Nanobody replacements against a Thermosyntropha DUF2922 protein

The nanobody covered a surface of the DUF2922 domain-containing protein from Thermosyntropha made up of an exposed strand edge, one side of a helix and the partly hydrophobic loop that follows it. All structures and effects on binding described here came from computation rather than experiment.

Target sequence: MAIERTLVMEFKTEGDKTQRIRVSGAREDLEAAEVNAVMNSIVSKNIFLTSSGDITAKASAYIIAREITEIPLS

Starting nanobody: QVQLQESGGGLVQPGGSLRLSCAASGLSVYDVNASWYRQAPGKERELVATTRARSTGAQYADSVKGRFTISRDNAKNTVSLQMNSLKPEDTAVYYCNLLDEEDGVGDMYWGQGTQVTVSS

In silico complex, binder last:
Amino acid sequence: MAIERTLVMEFKTEGDKTQRIRVSGAREDLEAAEVNAVMNSIVSKNIFLTSSGDITAKASAYIIAREITEIPLS
Amino acid sequence: QVQLQESGGGLVQPGGSLRLSCAASGLSVYDVNASWYRQAPGKERELVATTRARSTGAQYADSVKGRFTISRDNAKNTVSLQMNSLKPEDTAVYYCNLLDEEDGVGDMYWGQGTQVTVSS
């Protein structure tokens, strides 16, 4: 049994559009301070070319935890 | 499955050079935004160098401009950081970061990190 954790960071972009960035394999013990630091760096450095324009602000962040239990087949 | 493997870290004297490498599988390094971050003990992870998808241009933190160079090798599917004129202040764990973005949704990948120590 495995639990897959994906960090989802959402940002505002130019023209009130949004950009979603997903990080697979997020640690169970990932702290809010770590996420905020990365998101702040992304906003302040404005380093990514995105299809939605420049990233201007943080919008939200959350973890999606998914459990996959395989059912044996015969 | 996308996997990243950093290499090239180590111990070096002030003024020395190192070349970090990030080998990727499961995606093309040409098609992604590529960056190097670093984190010293007790400090926040900071951006060092970045280059945008399908571009040869690069941006650098002020503290490393003129000393560090980010590059891609599309044939080997690697992203590299050439670090020259190293200073004790450059001591940190260095992380490869790739962002594969399309239509407002991106997948970001981090390497496990490689230690760089600059000490006499």

Residues are numbered sequentially along each chain, not by an antibody scheme. At the start, the binder's CDR3 paired its backbone with target R20 and R22, while CDR1, CDR2 and the framework met the loop and helix. Each candidate was built on the current lead and compared with it.

The first candidate combined N33M and R52M. Binder N33 had rested against target F48, and R52 had hydrogen-bonded to the backbone of target N46 and I47 while touching L49. Predicted binding was weaker, and the complex could not be modelled reliably. Methionine cannot reproduce arginine's hydrogen bonds, although either replacement could have been responsible.

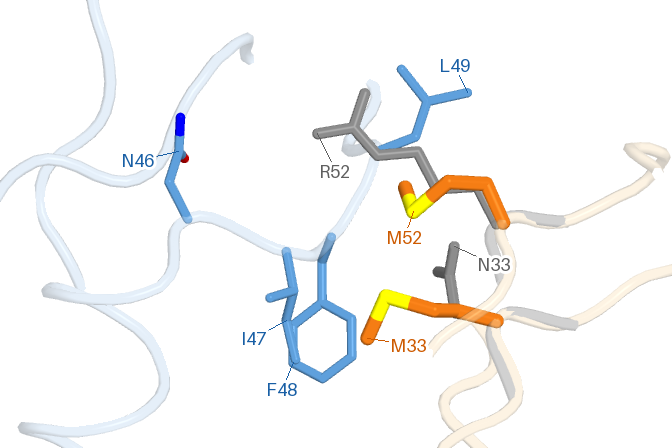
N33M and R52M overlaid on the earlier pose near target N46 to L49, with old side chains gray, new ones orange and target residues blue. These views use one predicted model apiece and draw its polar contacts as dashes; the discussion ignores those that don't recur across predictions.

Next, N33D and T50I changed the binder residues lying against target F48 and I47, respectively. The pair was expected to reduce affinity greatly. No dependable pose emerged, but a charge beside an aromatic ring or extra bulk against I47 may have been costly.

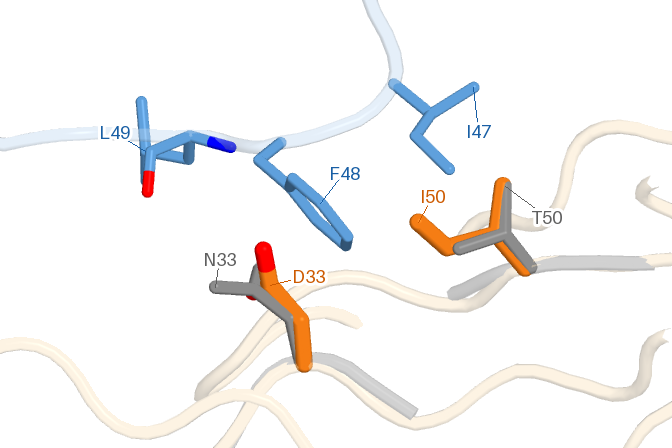
N33D and T50I overlaid on the earlier pose near target I47, F48 and L49.

S35A was tried with G104P. Binder S35 had only grazed target I47 and F48, whereas the G104 backbone had hydrogen-bonded to target Q19, R20 and S51. Predicted binding was much weaker, leaving the pose uncertain. Proline lacks an amide hydrogen and restricts the backbone, so it plausibly disrupted the strand pairing.

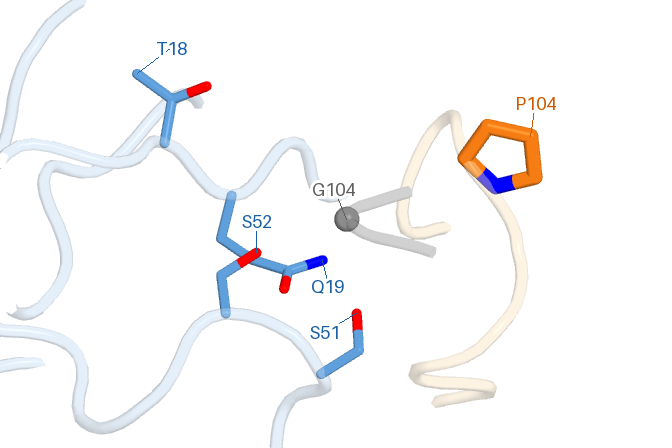
G104P overlaid on the earlier pose near target T18, Q19 and S51.

G104I replaced the same hydrogen-bonding glycine on its own. It was computed to be strongly unfavorable, and no trustworthy complex resulted. The position probably had no room for a large side chain, or needed a backbone shape that glycine adopts most easily.

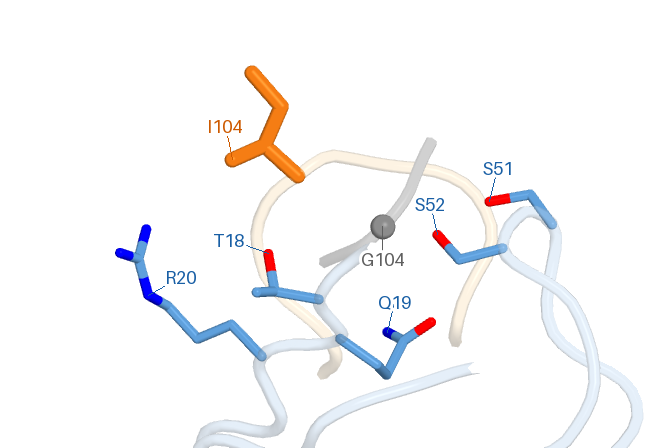
G104I overlaid on the earlier pose near target Q19, R20 and S51.

L99F and E101D both altered CDR3. Binder L99 had contacted target I21 and F48, and E101 had hydrogen-bonded to target Q19 and S51. The modelled interface deteriorated, and the new contacts were uncertain. Phenylalanine may have been too bulky, or aspartate too short to reach glutamate's partners.

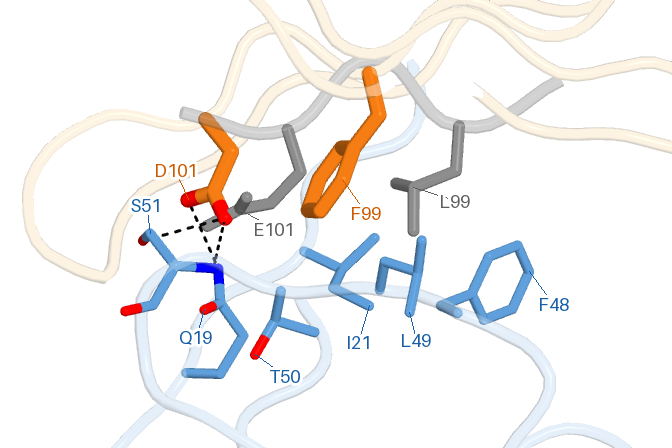
L99F and E101D near target Q19, I21, F48 and S51.

E101Q removed the charge from that partner of target Q19 and S51 while keeping its length. It was expected to enhance affinity, and this candidate became the current lead. Q101 lay against target F48 and hydrogen-bonded to the L49 backbone. Binder E102 and D103 gained hydrogen bonds to target Q19 and S51, although G104 lost its bond to S51 and M108 its contact with F48. A neutral amide likely suited these hydrophobic surroundings better than a carboxylate, which is costly to strip of water.

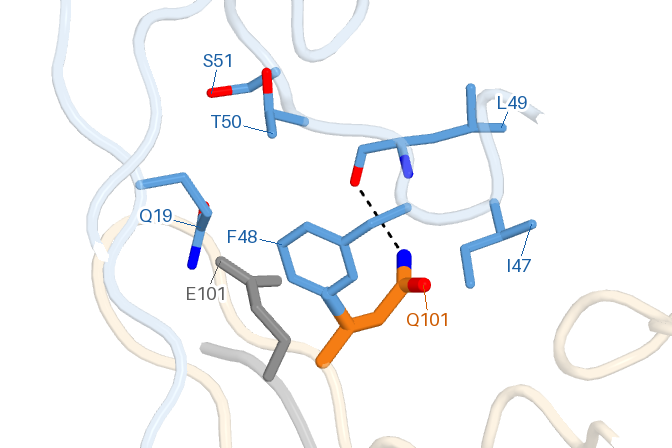
E101Q near target Q19, F48, L49 and S51.

N33T came with Q101D. In the current lead, binder N33 hydrogen-bonded to the backbone of target I47, and Q101 to that of target L49. Predicted binding was far weaker, with no reliable pose. Aspartate shortened position 101 and restored its charge, a plausible cause, though threonine's share could not be separated.

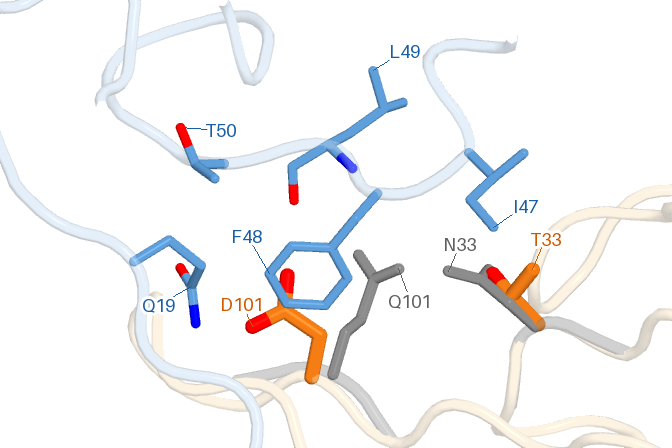
N33T and Q101D overlaid on the earlier pose near target I47, F48 and L49.

Q59E put an acid at a CDR2 position that had only brushed target K45. Predicted binding was essentially unchanged. E59 made no lasting target contact, so a nearby opposite charge was not enough to produce a salt bridge.

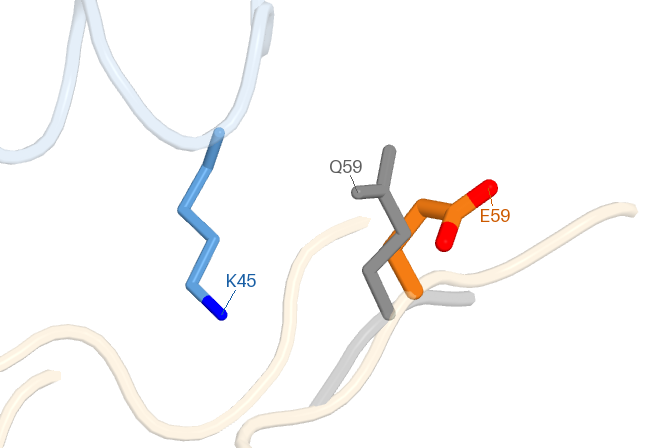
Q59E near target K45.

Q59I changed that peripheral position alongside D107F, which replaced the binder's salt bridge partner for target R22. Together they were computed to be neutral and were not kept. I59 hardly reached target K45, while F107 lay against R22. Binder residues 101 to 103 each lost a hydrogen bond, perhaps offsetting the new packing.

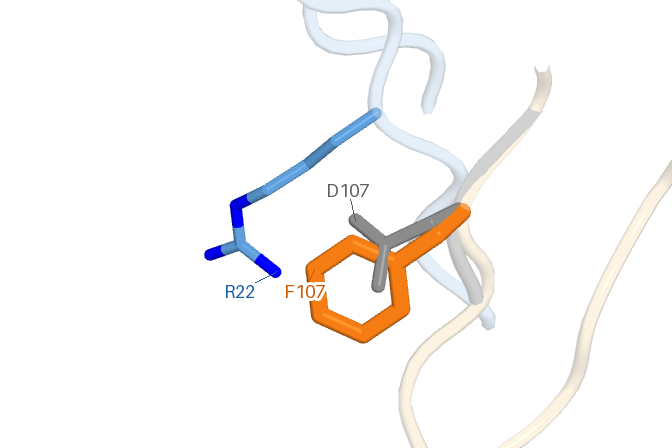
D107F beside target R22.

V105Q was paired with M108V. Binder V105 had touched target R22, and M108 had nestled among target M9, I21 and V23 while pairing with the R22 backbone. The modelled interface deteriorated sharply. No pose was convincing, but the shorter, branched valine may have left methionine's hydrophobic patch unfilled, and glutamine may also have contributed.

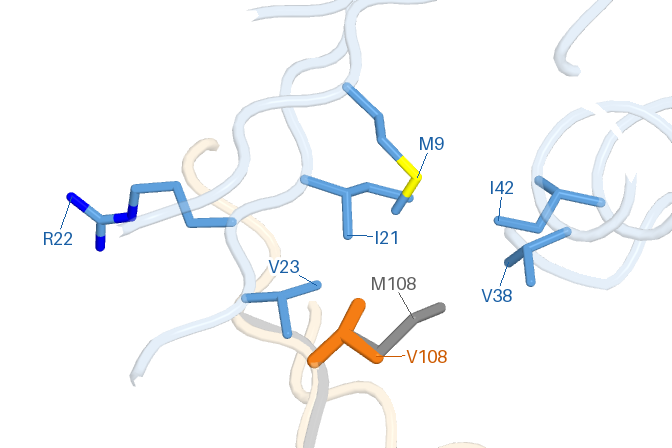
M108V overlaid on the earlier pose near target M9, I21, V23 and V38.

N33H and L99I replaced the binder asparagine bonded to the target I47 backbone and the leucine touching target I21 and F48. Predicted binding was stronger, and both joined E101Q in the current lead. H33 and I99 each contacted F48, without the earlier I47 bond or I21 contact. They may have fitted around the aromatic ring better, but the contacts alone did not explain the gain.

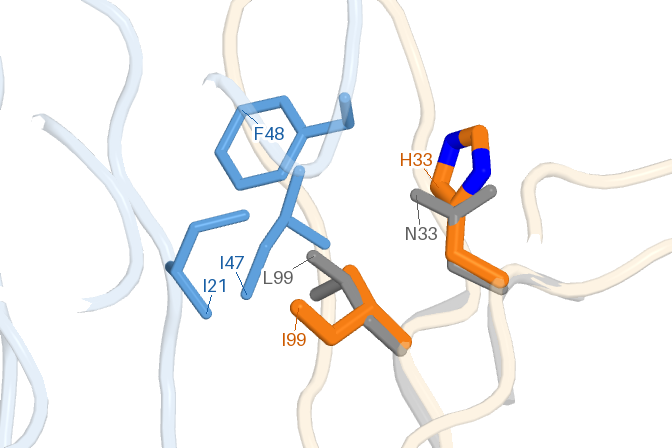
N33H and L99I near target I21, I47 and F48.

D103N and G106A followed. Binder D103 had hydrogen-bonded to target S51, and G106 had paired with the backbone of target R20 and R22. Expected affinity stayed about level, so the current lead remained. N103 still bonded to the S51 backbone, and A106 preserved the pairing and reached target F48, which binder Q101 no longer touched. A methyl group apparently fitted here.

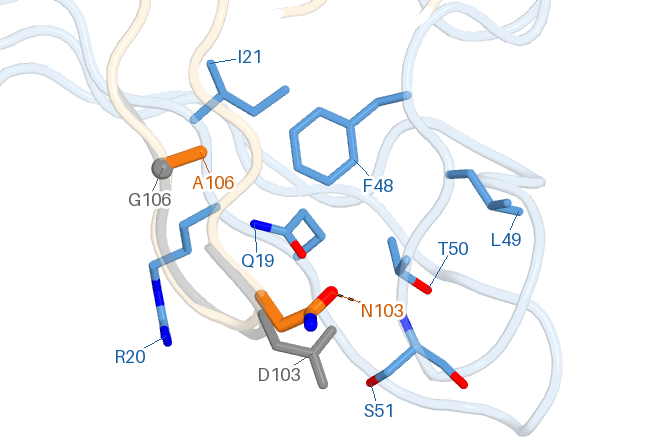
D103N and G106A near target R20, F48 and S51.

G106D and M108E changed that strand-pairing glycine and the binder methionine, which by then touched target M9, I21, V23 and V38. The combination was computed to be highly unfavorable and gave no dependable complex. Burying acids against a hydrophobic surface was the likely problem.

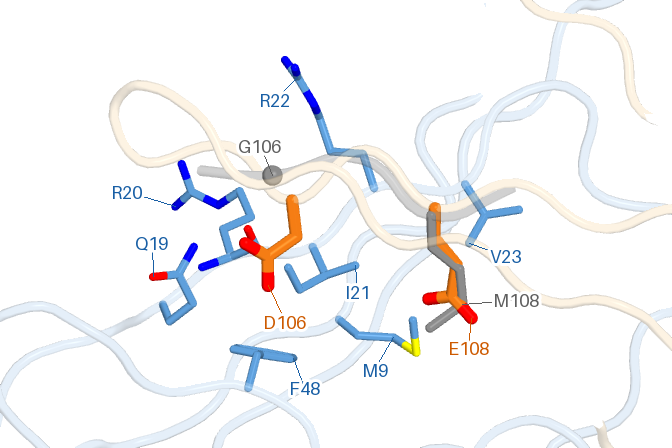
G106D and M108E overlaid on the earlier pose near target M9, I21, V23 and F48.

S28P and R52Q involved a CDR1 serine with no persistent target contact and the CDR2 arginine bonded to the target N46 backbone. Predicted binding hardly moved, and neither was retained. P28 stayed clear of the target, while Q52 kept the N46 bond and touched target L49. This suggested that hydrogen bonding mattered more than charge at binder position 52.

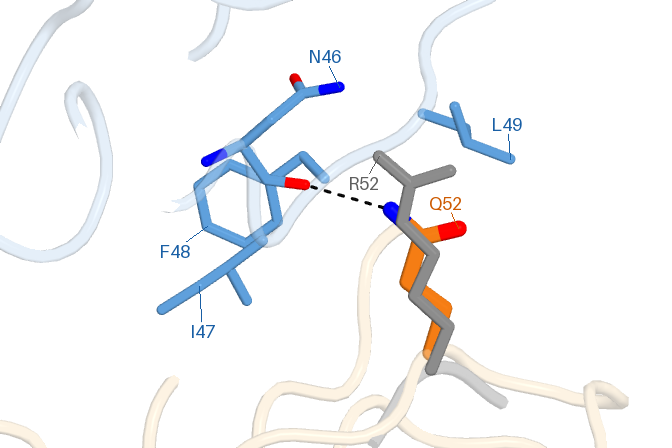
R52Q near target N46 to L49.

S35L enlarged a binder residue that had scarcely reached target I47. The effect on affinity was expected to be negligible, and the current lead stood. Binder L35 and H33 both met I47, and R52 bonded to its backbone. The binder's own L47 shifted its contact from target I47 to S41, so packing may have been traded rather than added.

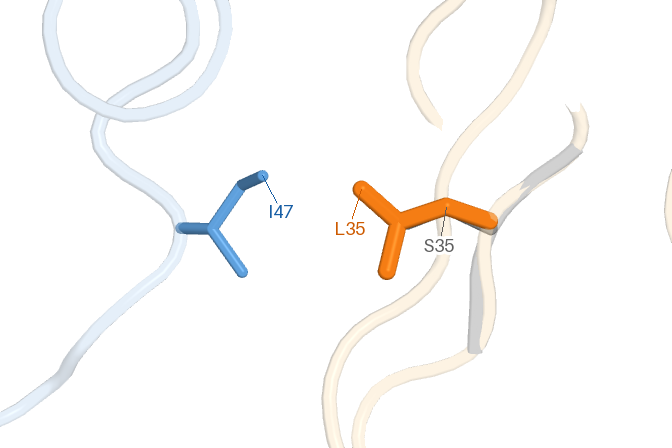
S35L beside target I47.

S35L was then combined with D107F, replacing the serine near target I47 and the aspartate salt-bridged to target R22. The modelled interface improved, and both were kept. L35 settled against I47 with the same neighboring adjustments as before, and F107 lay against R22, while binder E44 and V105 lost contact with target A37 and R22. Aromatic rings can stack favorably on arginine, and two small packing gains may have added up. Neither had helped in its earlier setting, so the credit belonged to the pair.

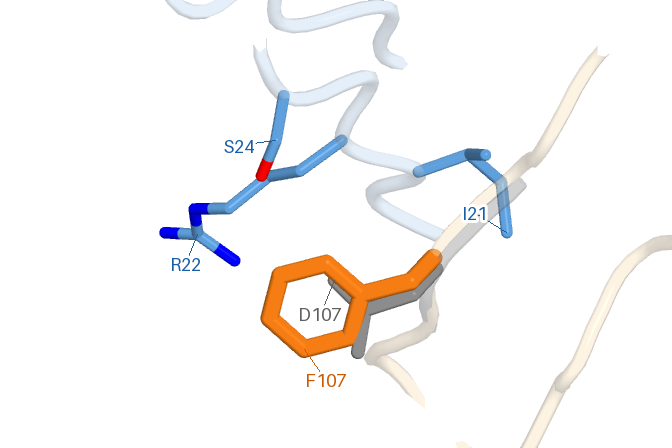
D107F near target I21, R22 and S24.

This candidate, carrying N33H, S35L, L99I, E101Q and D107F, was the best overall, with far stronger predicted binding than the starting nanobody.

Final sequence: QVQLQESGGGLVQPGGSLRLSCAASGLSVYDVHALWYRQAPGKERELVATTRARSTGAQYADSVKGRFTISRDNAKNTVSLQMNSLKPEDTAVYYCNLIDQEDGVGFMYWGQGTQVTVSS

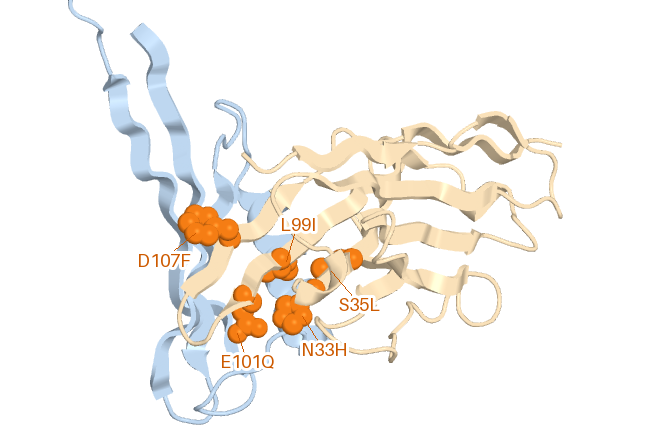
The final complex, with the target pale blue, the binder pale orange and side chains that differ from the start as orange spheres.

The predictions favored a binder whose CDR3 paired with the target strand from Q19 to R22, with glycine at 104, a small residue at 106 and methionine at 108 to cover target M9, I21, V23 and V38. Around target F48, they favored neutral glutamine at binder 101 and histidine at 33 together with isoleucine at 99. Leucine at 35 against target I47 and phenylalanine at 107 against target R22 were favored jointly. Either arginine or glutamine at binder 52 could bond to the target loop's backbone, and position 59 mattered little. The changes to avoid were a bulky residue at 104 and, on the evidence of paired replacements only, proline at 104, aspartate at 33, 101 or 106, and a short or acidic side chain at 108.